Biochemist: The target is a transcription factor zinc-finger domain-containing protein from Eikenella.

Target sequence: MNQAFKIRCPLPHCTGWVTQLDPEDGSLFMCDDCGQVWETKAELDAEIAAIIERFPYRAAVYRQTAEGFAAVPEAEEPADYETQVNQEPWA

Starting minibinder: SPSNRELADRLLARMERLIELAGRGGHRRVLAHKDKLVELSRRKAERLSEDELRDIIRRAERALRETPPYEAPKAVYDIILRMNEIIARKAAS

Backbone model:
């Protein structure tokens, strides 16, 4: 395995990073900030789809592929992404 | 080996305490996944040498001493990722 999975956390108000804790099994994703866990990539992708629908600007940090969502390169993220996430309405 | 099994059990006990600490910090989803996180940690620990496992145990013990409950998920995360890094390096050599 040459590159670790890493993608922006799709929860409201979270600017953390999700990685795959069990890369050999392709399962158990966890955010390094909020601690949210997803057992499968499909669950994570569903949450990504949901956060994009709720906050469309979140789409800028994800790339849709045939296998679900992938991260955009960090250099391509909007410079104000974390500010925007931190300002999301709570309700 | 028997000595590695005993060390793995020590690590798993510390991981379980860190996960419970995360639960006291309000991280209910981390706590709800305790058994899966502990089982994952066991599978990783079984692939480590004695020296590598002692290093991971030291990291877990430090985390228990120093980590407030709110930050405990990061400690759990970092420990598992460190084991993944060690395993990946060994496979690449």
């Amino acid at each position: 395995m040459n590159q670790a999975f890493k993608i922006r956390c799709p929860l409201p108000h979270c600017t953390g990073w999700v990685t795959q804790l069990d890369p050999e099994d392709g399962s158990l994703f966890m955010c390094d900030d909020c601690g949210q866990v997803w057992e499968t990539k499909a669950e994570l992708d569903a949450e990504i789809a949901a956060i994009i629908e709720r906050f469309p600007y979140r789409a800028a940090v994800y790339r849709q592929t045939a296998e679900g969502f992938a991260a955009v390169p960090e250099a391509e993220e909007p410079a104000d992404y974390e500010t925007q996430v931190n300002q999301e309405p709570w309700a | 080996s028997p000595s590695n099994r005993e060390l793995a059990d020590r690590l798993l006990a510390r991981m379980e305490r860190l996960i419970e600490l995360a639960g006291r910090g309000g991280h209910r989803r981390v706590l709800a996944h305790k058994d899966k996180l502990v089982e994952l940690s066991r599978r990783k620990a079984e692939r480590l040498s004695e020296d590598e496992l002692r290093d991971i145990i030291r990291r877990a013990e430090r985390a228990l001493r120093e980590t407030p409950p709110y930050e405990a998920p990061k400690a759990v995360y970092d420990i598992i990722l460190r084991m993944n890094e060690i395993i990946a390096r060994k496979a690449a050599s």

Structural biologist: Every structure here, and every gain, loss or tie, is computed rather than measured.

Biochemist: What does p.Leu40Gly do in the binder's helix 2?

Structural biologist: It scores far below the starting design, our baseline. Leu40 rests against the target's Leu21, Asp22 and Leu28; with glycine, no reliable complex is predicted. Glycine probably sacrifices that packing and may loosen the helix.

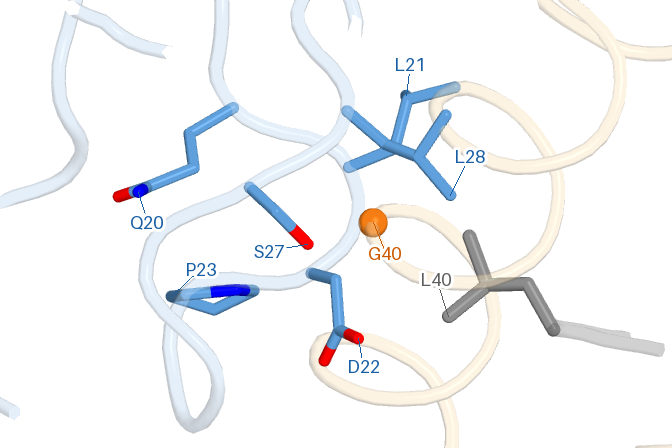
The p.Leu40Gly change, overlaid on the baseline pose near target Leu21, Asp22 and Leu28, with the old side chain gray, the new orange and target residues blue. These views use one predicted model apiece and draw its polar contacts as dashes; the text follows the consensus of the predictions, so the two can differ.

Biochemist: And p.Leu37Ala, a turn earlier?

Structural biologist: It is far inferior by the score. Leu37 only grazes target Leu21, yet the variant cannot be placed confidently. That contact hardly explains the drop; perhaps leucine supports the binder's own fold.

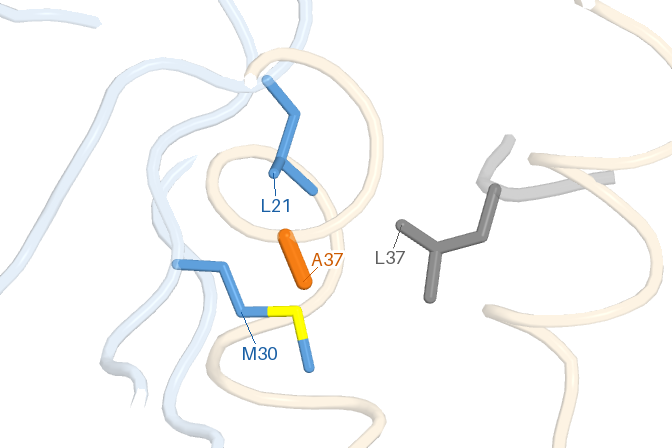
The p.Leu37Ala change on the baseline pose, near target Leu21 and Met30.

Biochemist: What about p.Pro73Lys in helix 4?

Structural biologist: It is expected to be a much weaker binder. Proline lies against target Gly35, whereas lysine leaves the docking uncertain. A long, charged chain may fit poorly so near the target's backbone.

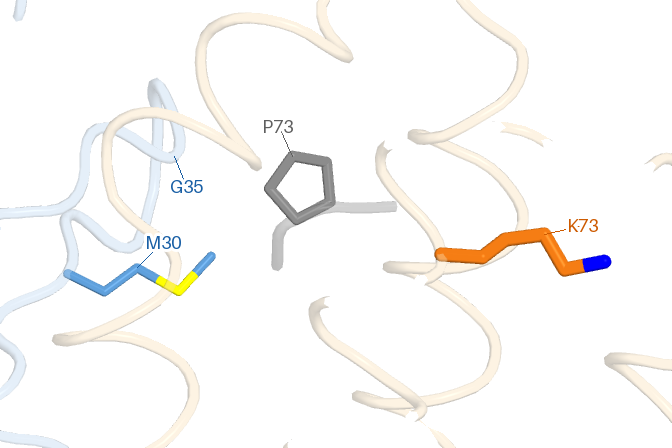
The p.Pro73Lys change on the baseline pose, near target Met30 and Gly35.

Biochemist: How does the loop change p.Tyr70Arg fare?

Structural biologist: It scores far below the baseline, with no dependable bound arrangement. Tyr70 has no consistent target contact, so the contacts don't explain this.

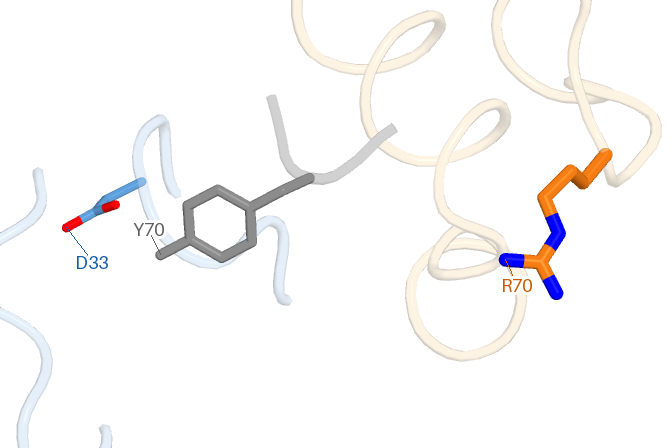
The p.Tyr70Arg change on the baseline pose, near target Asp33.

Biochemist: And p.Tyr77Met in helix 4?

Structural biologist: It is far superior by the score and becomes the baseline. Methionine keeps tyrosine's contacts with target Thr19, Met30, Cys31 and Asp32 and adds Leu21, which binder Leu81 now also reaches. A slimmer nonpolar chain probably settles against these strands and their adjoining loops more easily than an aromatic ring.

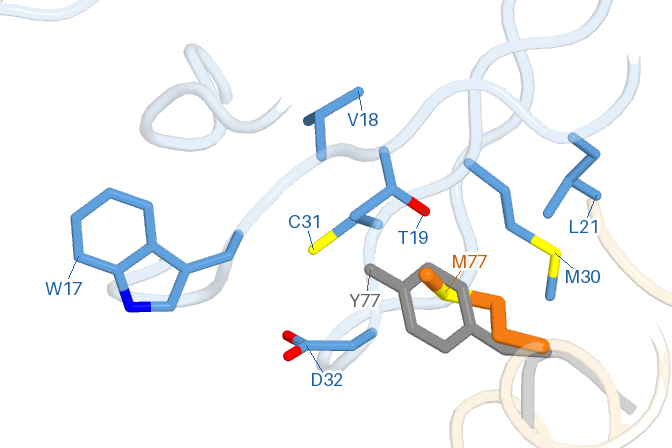
The p.Tyr77Met change beside target Thr19, Leu21, Met30, Cys31 and Asp32.

Biochemist: What happens a turn along, with p.Leu81Ser?

Structural biologist: Predicted binding is much weaker. Leu81 covers target Thr19 and Leu21, and serine yields no convincing complex. It is probably too small and polar to shield that patch from water.

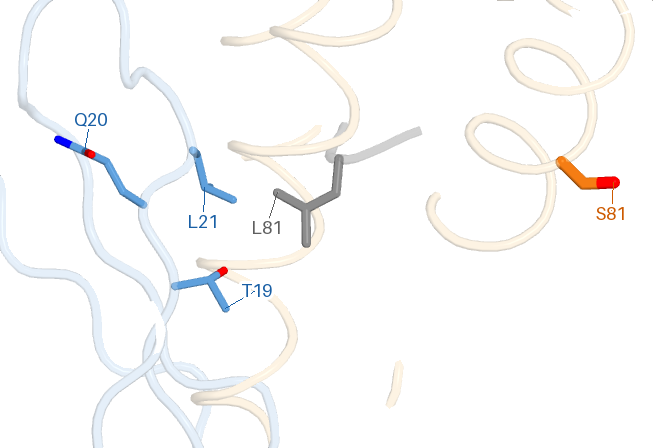
The p.Leu81Ser change on the baseline pose, near target Thr19 and Leu21.

Biochemist: And p.Glu85Asn in the same helix?

Structural biologist: It scores about level with the baseline and is not kept. Neither residue steadily engages the target, so the negative charge appears dispensable.

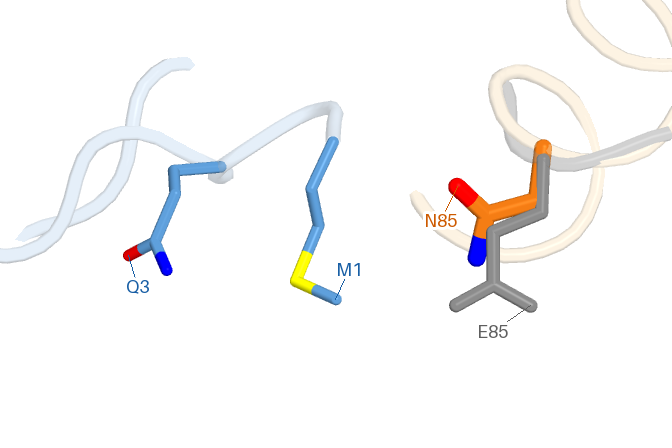
The p.Glu85Asn change with target Met1 and Gln3.

Biochemist: What does p.Ile87Val do, farther along?

Structural biologist: The score is essentially unchanged, and isoleucine stays. Both residues merely brush target Glu24. Elsewhere, binder His27 loses its packing against target Cys34, and binder Lys44 its salt bridge to target Asp22, without evident cost.

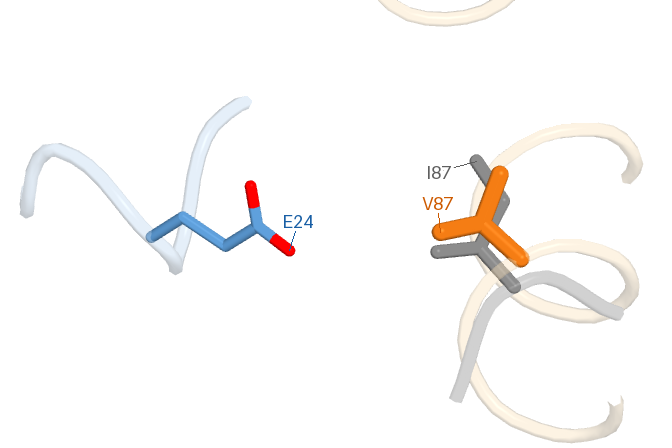
The p.Ile87Val change near target Glu24.

Biochemist: Back at binder position 85, what about p.Glu85Lys?

Structural biologist: It roughly ties with the baseline, so glutamate remains. Lysine finds no lasting target partner either. This position seems to tolerate negative, neutral and positive side chains alike.

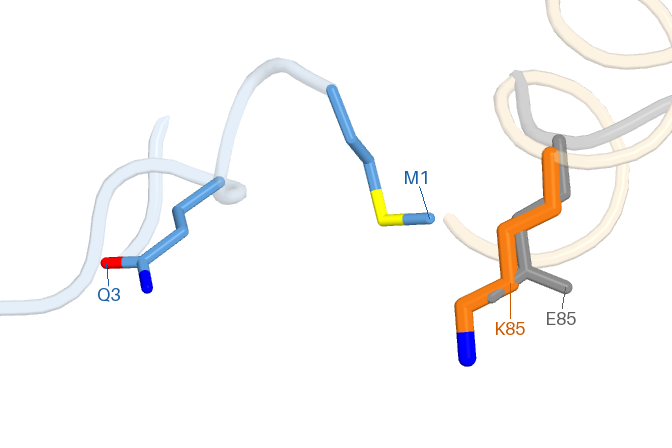
The p.Glu85Lys change with target Met1 and Gln3.

Biochemist: And next door, p.Asn84Ser?

Structural biologist: That variant is inferior by the score. Asn84 hydrogen-bonds to the backbone of target Leu21, which serine scarcely reaches. Binder Leu40 gains packing against target Leu28, but that apparently cannot offset the lost bond.

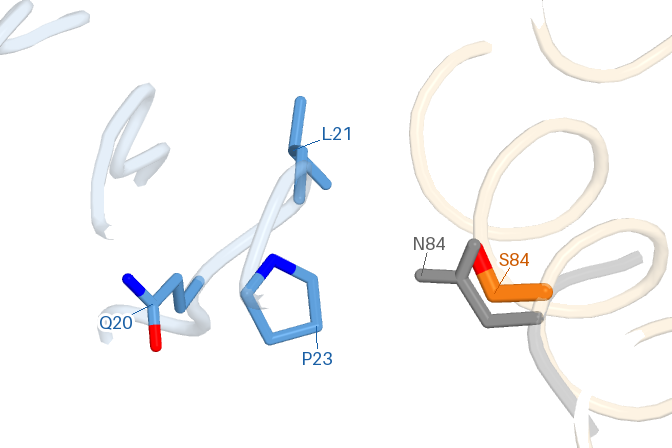
The p.Asn84Ser change near target Gln20, Leu21 and Pro23.

Biochemist: How does p.Pro73His compare?

Structural biologist: It scores above the baseline and is carried forward. Histidine retains proline's contact with target Gly35, adds Met30 and Asp33, and hydrogen-bonds to the Asp33 backbone. Since lysine fares badly here, the benefit probably comes from a compact ring that both packs and bonds, rather than simply from removing proline.

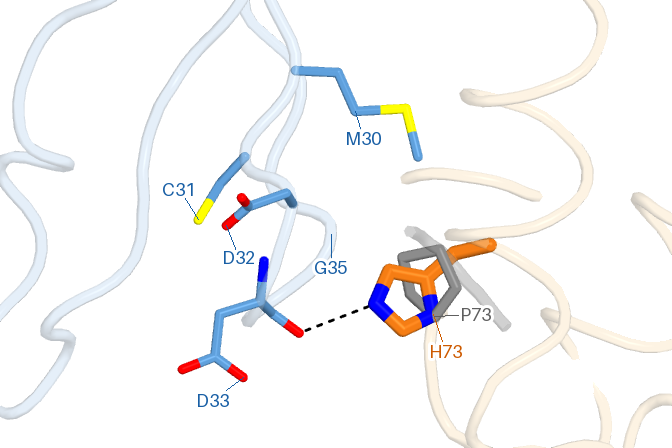
The p.Pro73His change beside target Met30, Asp33 and Gly35.

Biochemist: What about p.Arg29Ala in helix 2?

Structural biologist: It is expected to be a stronger binder, and the change joins the baseline. Arginine both touches and hydrogen-bonds to target Gln36; alanine keeps only the packing. Binder Lys36 also loses its salt bridge to target Glu39. Those losses don't explain a gain, though alanine favors helices and may sit more comfortably against this strand.

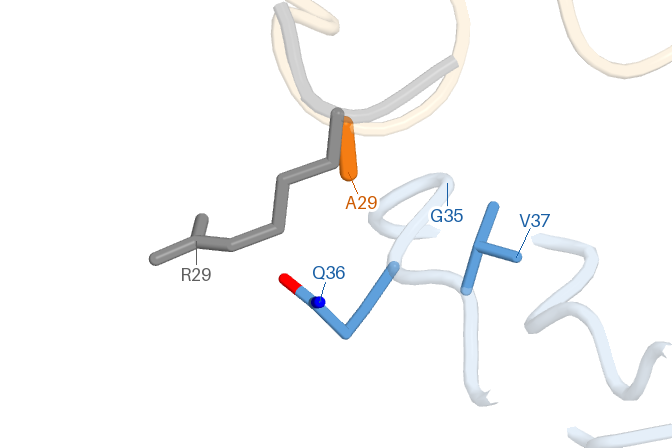
The p.Arg29Ala change beside target Gly35, Gln36 and Val37.

Biochemist: And p.Met77Leu in helix 4?

Structural biologist: The two score about equally, so methionine stays. Leucine keeps target Met30 and Asp32 but trades Thr19 and Cys31 for Leu21, which Met77 no longer contacts in this baseline. Binder Leu81 meanwhile loses its contact with that target leucine. Either nonpolar, nonaromatic chain seems to suit the site.

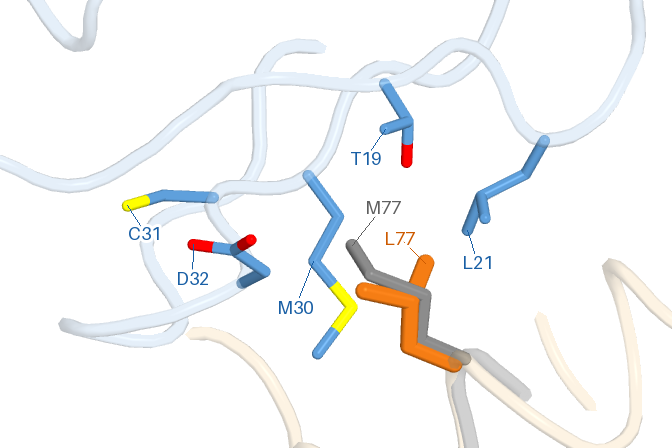
The p.Met77Leu change among target Thr19, Leu21, Met30, Cys31 and Asp32.

Biochemist: What does p.Ile80Arg do, a turn away?

Structural biologist: It is far inferior by the score. Arginine preserves isoleucine's contact with target Leu21 and adds a salt bridge to Asp22. However, binder Arg43 loses its own bridge to Asp22, while binder Leu40 and Lys36 come away from target Leu21 and Glu39, respectively. New packing appears, from binder Ala29 to target Val37 and from binder Lys36 and Leu37 to target Leu28. Arginine plausibly competes for an already paired charge and disturbs helix 2.

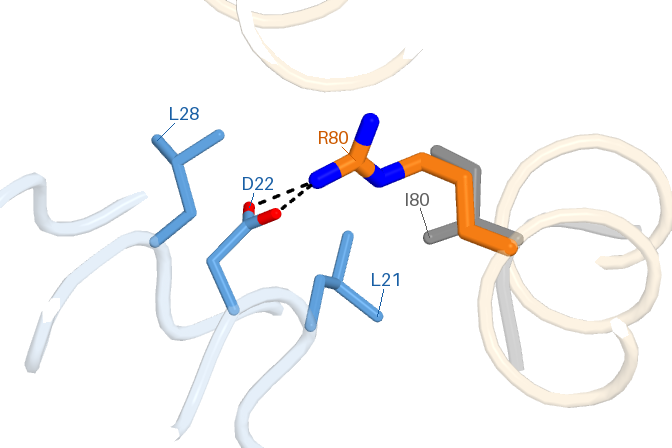
The p.Ile80Arg change near target Leu21, Asp22 and Leu28.

Biochemist: And p.Lys36Arg in helix 2?

Structural biologist: It scores on a par with the baseline and is not adopted. Lysine leans on target Glu39. Arginine forms salt bridges with target Asp22, Asp25 and Glu39, hydrogen-bonds to Ser27 and touches Leu28. The cost of ordering these polar groups and stripping away their water may cancel the benefit.

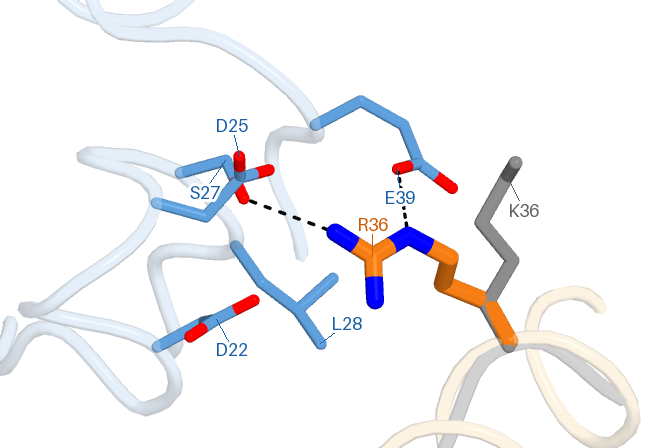
The p.Lys36Arg change with target Asp22, Asp25, Ser27, Leu28 and Glu39.

Biochemist: How does p.Ala29Leu fare in that helix?

Structural biologist: It scores far below the baseline. Leucine still meets target Gln36, but binder His73 loses its packing against target Met30 and Gly35. Branched bulk may shift the binder, whereas flexible arginine could bend partly aside and alanine needs little room.

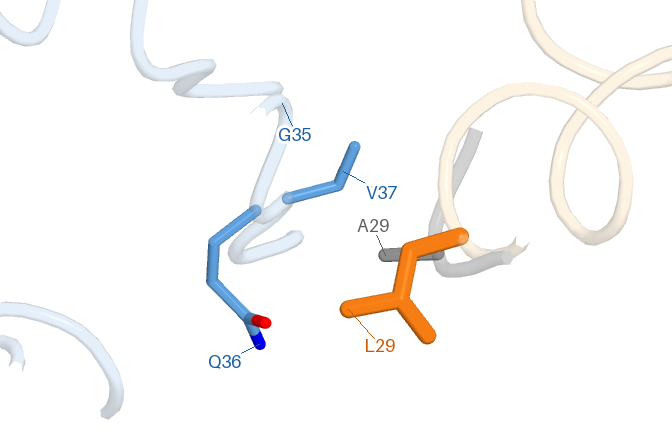
The p.Ala29Leu change beside target Gly35, Gln36 and Val37.

Biochemist: Which design comes out best overall?

Structural biologist: The one carrying p.Arg29Ala + p.Pro73His + p.Tyr77Met. It scores far above the start, with a confidently predicted interface.

Its sequence: SPSNRELADRLLARMERLIELAGRGGHRAVLAHKDKLVELSRRKAERLSEDELRDIIRRAERALRETPPYEAHKAVMDIILRMNEIIARKAAS

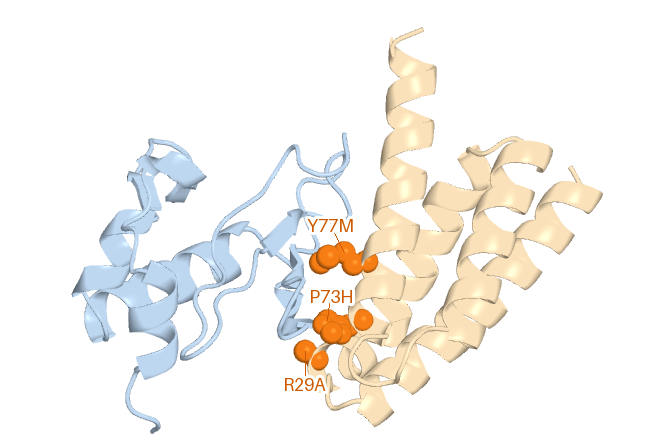
The whole final complex, with the target pale blue, the binder pale orange and side chains differing from the start as orange spheres.

Biochemist: So what does this target want from a binder?

Structural biologist: The predictions favor nonpolar coverage of the target's Thr19, Leu21, Leu28 and Met30, supplied by binder Val30, Leu40, Ile80, Leu81 and methionine or leucine at 77. Around that patch, binder His73 bonds to the target backbone at Asp32 and Asp33, and binder Asn84 at Leu21. Small alanine is preferred at binder position 29.

In the final model, binder Arg43 and Lys44 also pair with target Asp22, and binder Arg47 with target Glu24. Binder His27 bonds to the backbone of target Cys34, and binder His33 covers target Val37 and Glu39, though no variant tests these directly. Binder positions 36, 85 and 87 tolerate the changes tried.

The predictions argue against shrinking the binder's Leu37, Leu40, Leu81 or Asn84, and against leucine at 29, lysine at 73, tyrosine at 77 and arginine at 70 or 80. They favor preserving close packing and backbone hydrogen bonds over adding salt bridges.